Side-chain swaps in a minibinder against a halobacterial output domain

The target was the halobacterial output domain-containing protein from Halorientalis regularis.

Target sequence: MWYVTDFDPPVESASGQVVGVLATVSESGPTELPVLADTIDPDALDTLYTSARTTDHDLTVCFRYADHVVCPRSDGSIACRPAGGSDFE

Starting binder sequence: SIAREFKFIVEQIEEMYPDSKKTVDVSIDLDGNRFELRVEGNDIRFRFNGYEGKASDFEEAYRLILKAVA

This is the structural model for those sequences.
Amino acid sequence: MWYVTDFDPPVESASGQVVGVLATVSESGPTELPVLADTIDPDALDTLYTSARTTDHDLTVCFRYADHVVCPRSDGSIACRPAGGSDFE
Amino acid sequence: SIAREFKFIVEQIEEMYPDSKKTVDVSIDLDGNRFELRVEGNDIRFRFNGYEGKASDFEEAYRLILKAVA
Repeated sequence: MWYVTDFDPPVESASGQVVGVLATVSESGPTELPVLADTIDPDALDTLYTSARTTDHDLTVCFRYADHVVCPRSDGSIACRPAGGSDFE
Repeated sequence: SIAREFKFIVEQIEEMYPDSKKTVDVSIDLDGNRFELRVEGNDIRFRFNGYEGKASDFEEAYRLILKAVA
């Protein structure tokens, strides 16, 4: 059920990677997706991942966006799946 | 520190959801330490490495997670 991918030339931001993955799996343009900032602060997300990469930490944050559960990773990969059932469990 | 990173994440999520009515479901894995948060209105439930708890705001949740990490 999980869609996992790496994106072309490193997007400097985790927030950009999240939007790109959702555009791909939804077959939508980036401007047609819900605004990421309505889900999570993209600057905060980017700062967190930049910090994790700079300090060589392995970080994964999973959250709901655009009817999916999205899990960007500090290594530059992203996994996502359609949101359904209990995401907490 | 891991605790500082999680505090930062929780603070950012709280700032995105200023409305106490929001439902938030976040899972965090930092260097193999898994934190799970679920916010439903004014109820915050969390789980950290088998420890589960409830809090009435993000600051209380963060404080309890810090105790569990220490």

All structures and binding changes here were computed rather than measured.

1. The first candidate swapped binder Q12, a helix residue resting on target A44, for glutamate. Predicted binding with Q12E was about unchanged, so the starting design remained the running best. E12 kept the contact and sat near target D41, where the like charges apparently cost little.

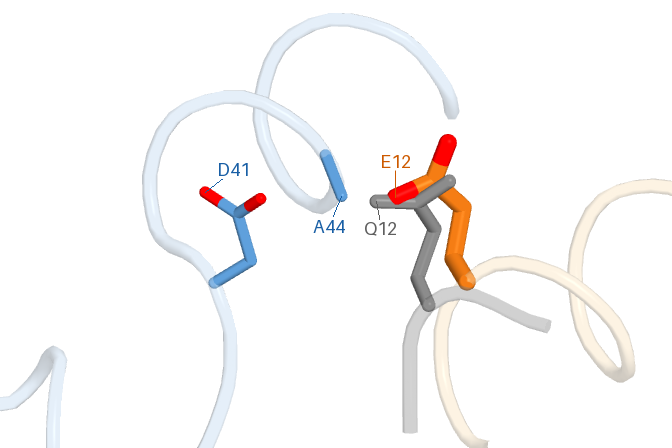
Q12E beside target D41 and A44, with the old side chain gray, the new one orange and target residues blue. These views use one predicted model apiece and draw its polar contacts as dashes; the text goes by what most predictions agree on, which may be fewer bonds.

2. Next came E5R, F8Y and K22I. Binder E5 had grazed target L48 and S51, F8 had packed against target T47 and L48, and K22 had brushed target D38. In the model, the binder appeared to hold about as tightly. R5 hydrogen-bonded to the backbone of target T55, while Y8 and I22 met target S51 and T39. The pose shifted and lost backbone bonds to target C62 and T60, perhaps cancelling the gains.

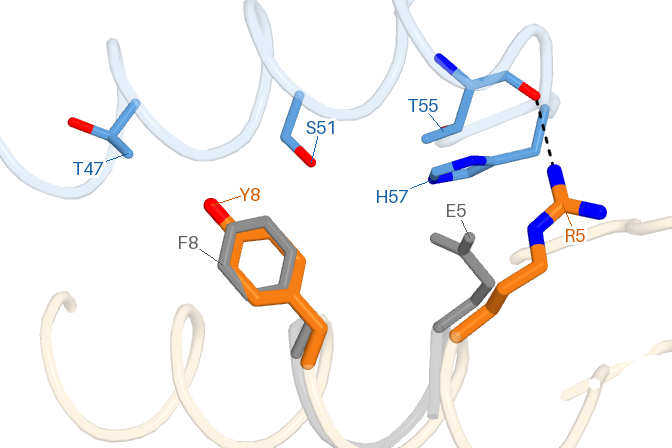
E5R and F8Y near target T47, S51 and T55, with the old binder laid onto the new pose.

3. I13V, D25I and R47W replaced binder residues lying near target I40, D87 and F88, respectively. They were expected to leave binding much as it was. I25 packed against target F88 and took over the backbone bond to target C62 from binder S27. The binder's first strand had slid two residues along its partner, seemingly into a comparable pairing.

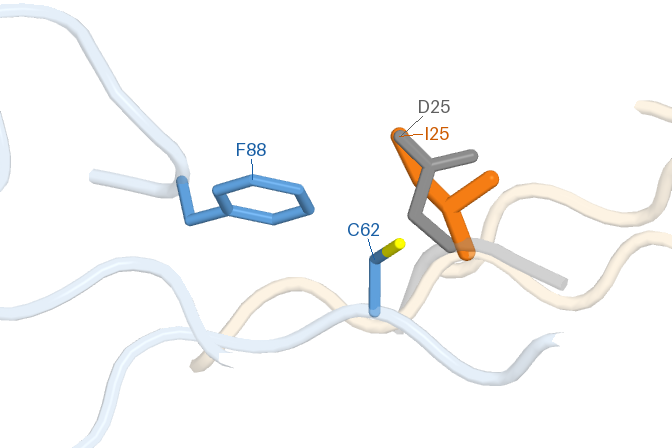
D25I with target C62 and F88, the old binder overlaid on the new pose.

4. V26L, I28K and L30I all fell on that strand. Binder V26 had skimmed target V61 through F63, I28 had rested on target V61, and L30 on target H57 and L59. Relative to the running best, the modelled interaction was weaker. The strand slid again: L26 reached target L59 and V61, K28 formed a salt bridge with target D58, and I30 lost steady contact. The salt bridge may have been poor compensation for a hydrophobic side chain at 28.

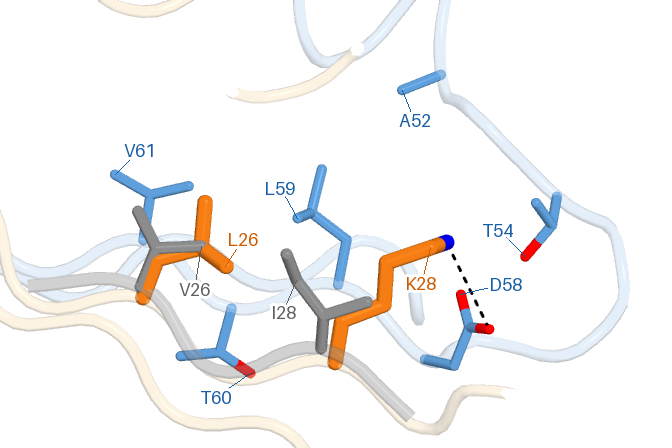
I28K and V26L near target D58, L59 and V61, the old binder overlaid on the new pose.

5. I13V, V26L and L37F altered marginal contacts with target I40, V61 through F63, and F88, respectively. There was reason to expect neither stronger nor weaker binding. V13 and F37 made no steady contact and L26 only grazed target C62 and F63, so the interface scarcely changed.

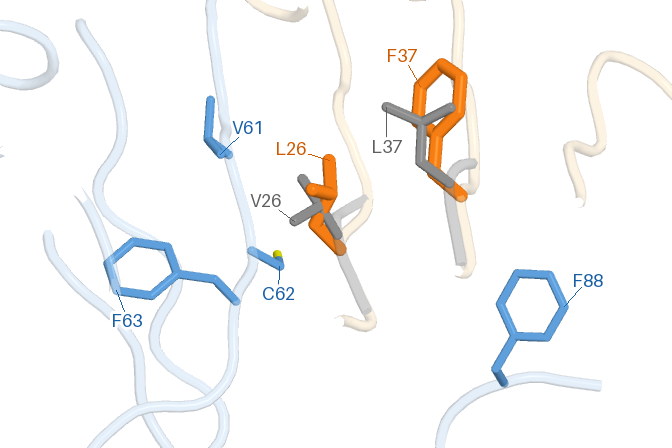
V26L and L37F with target V61, C62, F63 and F88.

6. I28V alone trimmed the strand residue lying against target V61. The computed binding was essentially that of the running best. Valine kept the contact, suggesting that a smaller branched hydrophobic residue sufficed.

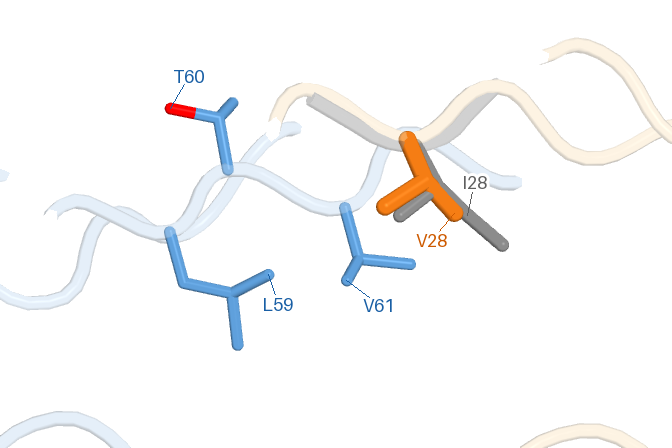
I28V beside target L59, T60 and V61.

7. This candidate combined F8M, M16G and E36V. Binder F8 had covered target T47 and L48, M16 had contacted target A37 and T39 through D41, and E36 had leaned on target F88. The modelled binder appeared to bind about as tightly. M8 and G16 gave up nearly all their contacts, V36 stayed on target F88, and binder R47 reached target E89. The contacts did not readily explain why losing so much packing was tolerated.

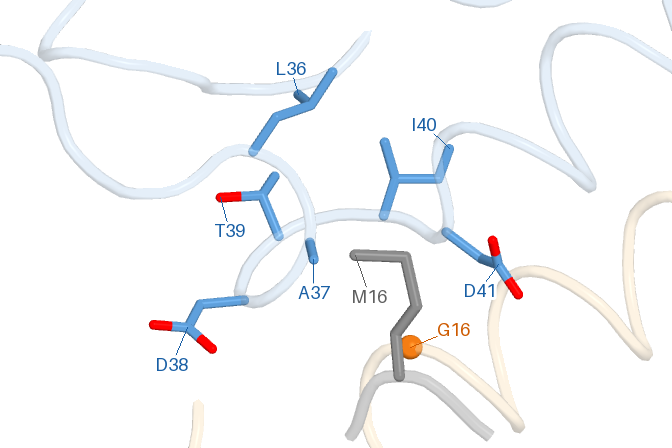
M16G facing target residues L36 through D41.

8. F8H, D25A and I28N changed the binder residues on target T47 and L48, near target D87, and on target V61. They were expected to weaken binding greatly. No reliable bound arrangement emerged. Making two hydrophobic contacts polar was a plausible cause, though no swap was isolated.

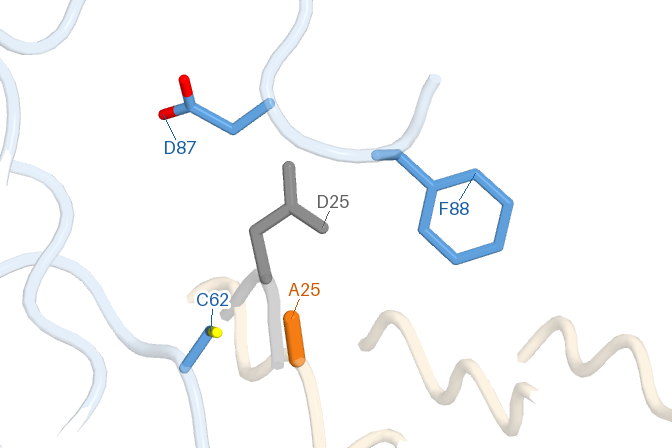
D25A near target C62, D87 and F88, with the variant laid onto the earlier pose.

9. S27E, L30F and R45Q followed. Binder S27 had paired with the backbone of target C62, L30 had touched target H57 and L59, and R45 had brushed target F88. Relative to the running best, the predicted interaction was neither stronger nor weaker. E27 and F30 preserved their contacts, and E27 replaced binder E36 and R38 against target F88. Position 27 was probably tolerant because its hydrogen bond used the main chain.

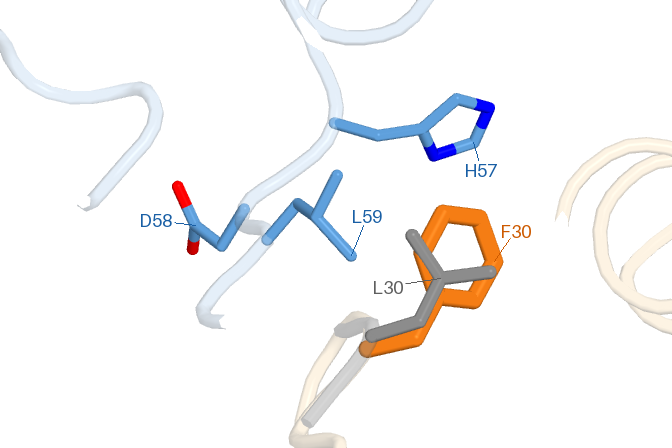
L30F beside target H57, D58 and L59.

10. E5M, Y17E and V26E came together. Binder Y17 had packed against target T39 and hydrogen-bonded to its backbone, whereas E5 and V26 had made only glancing contacts. There was reason to expect far weaker binding. The binder could not be placed with confidence. Losing the tyrosine, or putting a charge near hydrophobic target V61 and F63, may have been responsible.

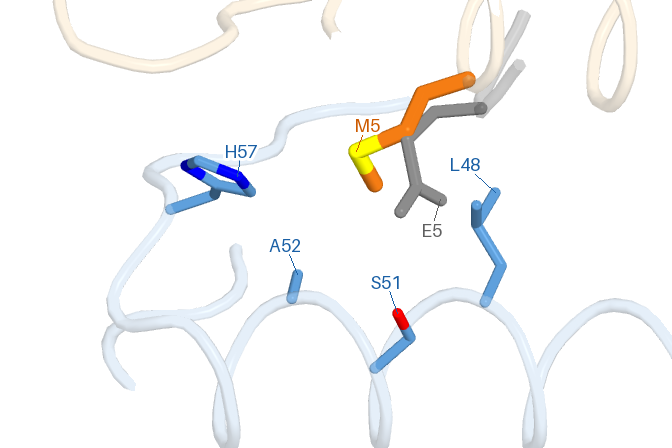
E5M with target L48, S51, A52 and H57.

11. Next were E5H, Q12Y and D31K. Binder E5 had grazed target L48 and S51, Q12 had touched target A44, and loop residue D31 had hydrogen-bonded to target H57 and the backbone of target D58. The prediction was weakened binding relative to the running best. The pose was uncertain, so disruption of the aspartate's bonds was only one possible explanation.

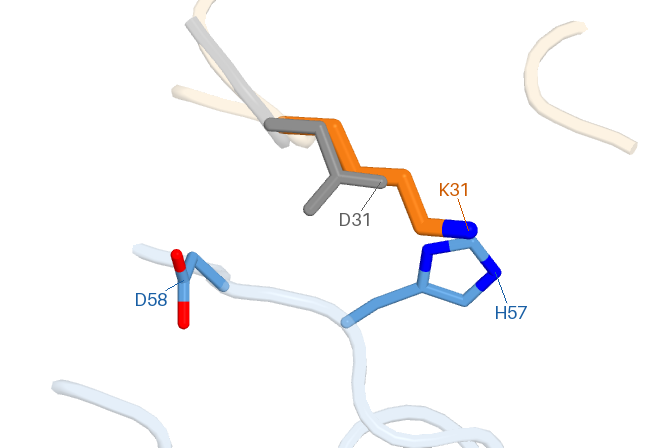
D31K near target H57 and D58, the variant overlaid on the earlier pose.

12. P18K and D19K replaced helix residues with no steady target contact, while V26L enlarged a residue skimming target V61 through F63. In the model, the binder appeared to bind more tightly, and this candidate became the running best. K19 formed a salt bridge with target D41, L26 packed against target F63, and K18 stayed free. Binder E5 also engaged target S51 and A52. Since V26L had brought no gain in earlier combinations, replacing an acid with a base near target D41 plausibly contributed.

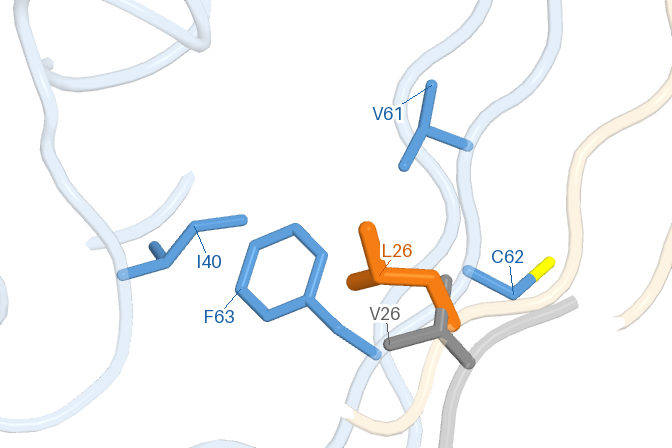
V26L among target I40, V61, C62 and F63.

13. On this new background came I2Q, E36L and R47L. Binder I2 had brushed target H57, and the other two had no steady contact. The swaps were expected to leave binding about as it was. Only L36 gained a partner, target F88, which suggested that extra packing there was worth little.

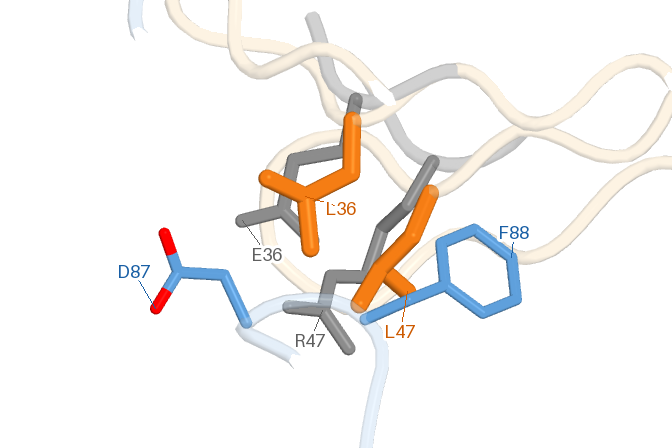
E36L and R47L with target D87 and F88.

14. Q12K, K19P and D25Y replaced a contact with target L48, the salt bridge to target D41, and a light touch on target C62 and F63. Relative to the running best, the computed interaction was weaker. K12 lay against target T47 and L48 and Y25 against target F88, but P19 made no steady contact, and binder E5 let go of target S51 and A52. The lost polar bonds may have outweighed the new packing.

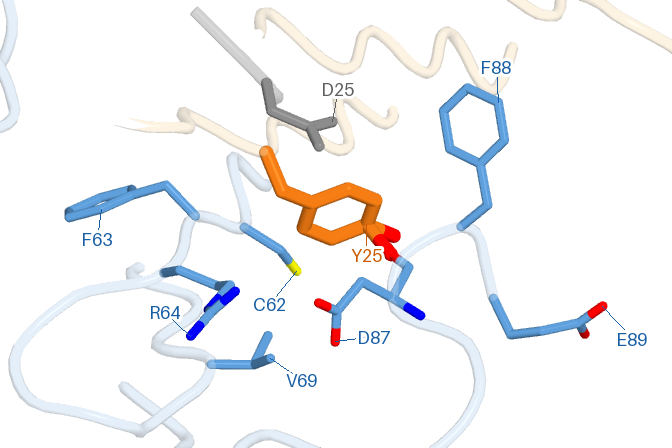
D25Y near target C62, F63, D87 and F88.

15. E5D, I28L and D31S followed. Binder E5 had hydrogen-bonded to target S51 and A52, I28 had rested on target V61, and D31 had bonded to target H57 and D58. There was reason to expect much weaker binding. The shorter D5 reached only target H57, S31 kept some of the aspartate's bonds, and L28 touched target L59 and V61, while binder L26 left target F63. Small changes in reach and branching may have added up.

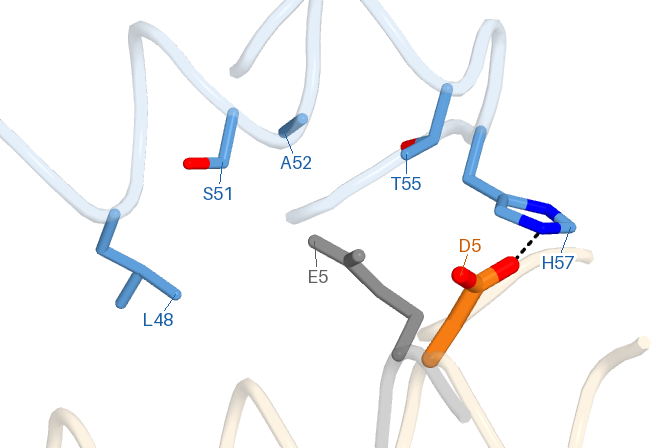
E5D near target S51, A52 and H57.

16. I9V, K22P and L30I altered the binder residues touching target L48, bonding to the backbone of target D38, and lying on target H57 and L59. The prediction was improved binding, making this the running best. V9 kept target L48, I30 kept target H57, and P22 grazed target T39 and I40. In a shifted pose, binder D25 paired with target C62, M16 reached target L45, and S20 bonded to the backbone of target T39, although E5 lost its bonds to target S51 and A52. Proline may have stiffened the loop favorably, but its effect was not isolated.

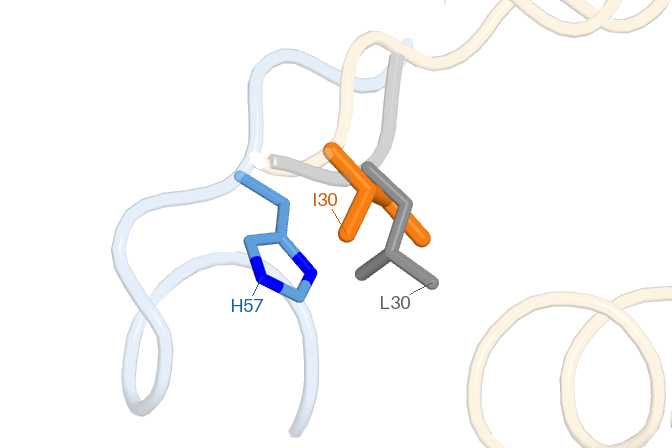
L30I beside target H57, the old binder overlaid on the new pose.

17. I13L, D25S and L26Q came next. Binder I13 had grazed target L48, D25 had paired with target C62, and L26 had packed against target L59 and V61. The modelled binder appeared to bind far less tightly. L13 settled on target L48 and S25 kept the backbone bond, but Q26 retained only target V61. A polar amide on that hydrophobic surface was a likely liability.

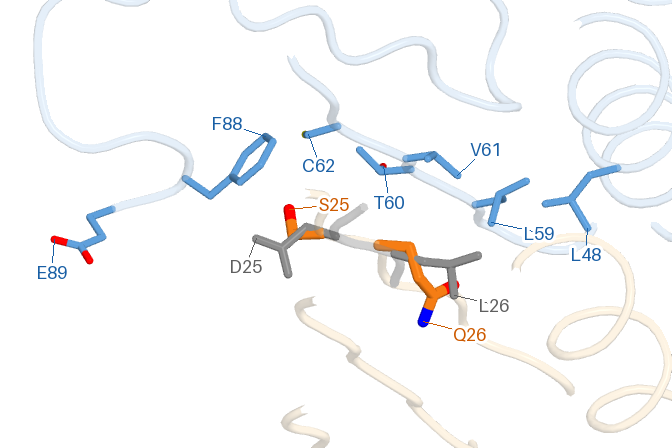
D25S and L26Q near target L59, V61, C62 and F88.

18. V24I alone enlarged a strand residue lightly touching target I40, V61, C62 and F88. It was expected to improve binding and was kept. I24 itself only grazed target V61 through F63, but binder I13 now packed against target V61 and M16 against target F63, while K19 lost its salt bridge. The added carbon probably helped indirectly, by rearranging its neighbors.

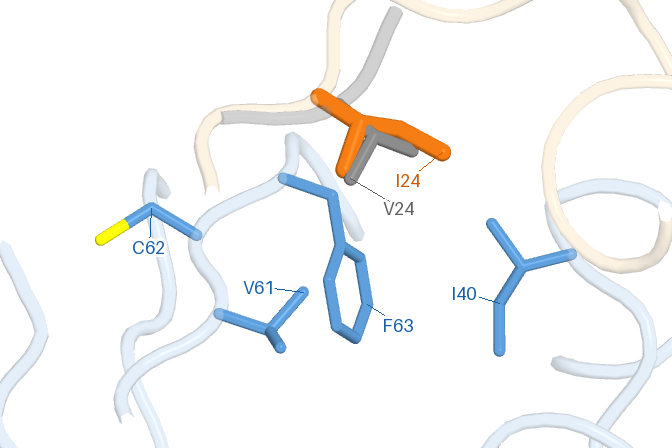
V24I among target I40, V61, C62 and F63.

Candidate 18 was the best overall, carrying I9V, P18K, D19K, K22P, V24I, V26L and L30I. It was predicted to bind far better than the starting design, with a confidently modelled interface.

Final binder sequence: SIAREFKFVVEQIEEMYKKSKPTIDLSIDIDGNRFELRVEGNDIRFRFNGYEGKASDFEEAYRLILKAVA

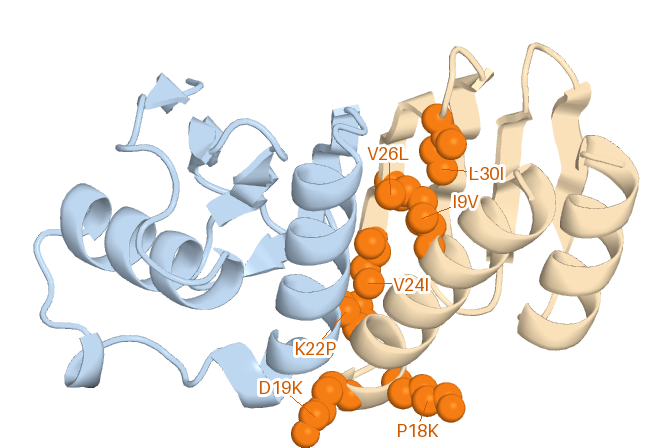
The final complex, with the target pale blue, the binder pale orange and side chains that differ from the start as orange spheres.

Against this target, the predictions favored a binder strand paired with the target's own, with a helix packed alongside. Binder positions 25, 27 and 29 ended up making backbone bonds to target C62, T60 and D58. The alternating positions 24, 26, 28 and 30 did best with hydrophobic side chains, finally isoleucine, leucine, isoleucine and isoleucine. Only the gain from I24 was shown in isolation.

On the helix, binder F8, V9 and Q12 covered target T47, L48 and S51, while I13 and M16 reached the hydrophobic patch of target I40, L45, V61 and F63, although 8 and 16 had tolerated replacement early on. The favored combinations also placed lysine at binder position 19, near target D41, and proline at 22.

The predictions disfavored every combination with a polar or charged residue at binder position 26 or 28, and those replacing binder Y17, K19 or D31, though these swaps always came with others. Adding packing against target F88 brought no evident benefit.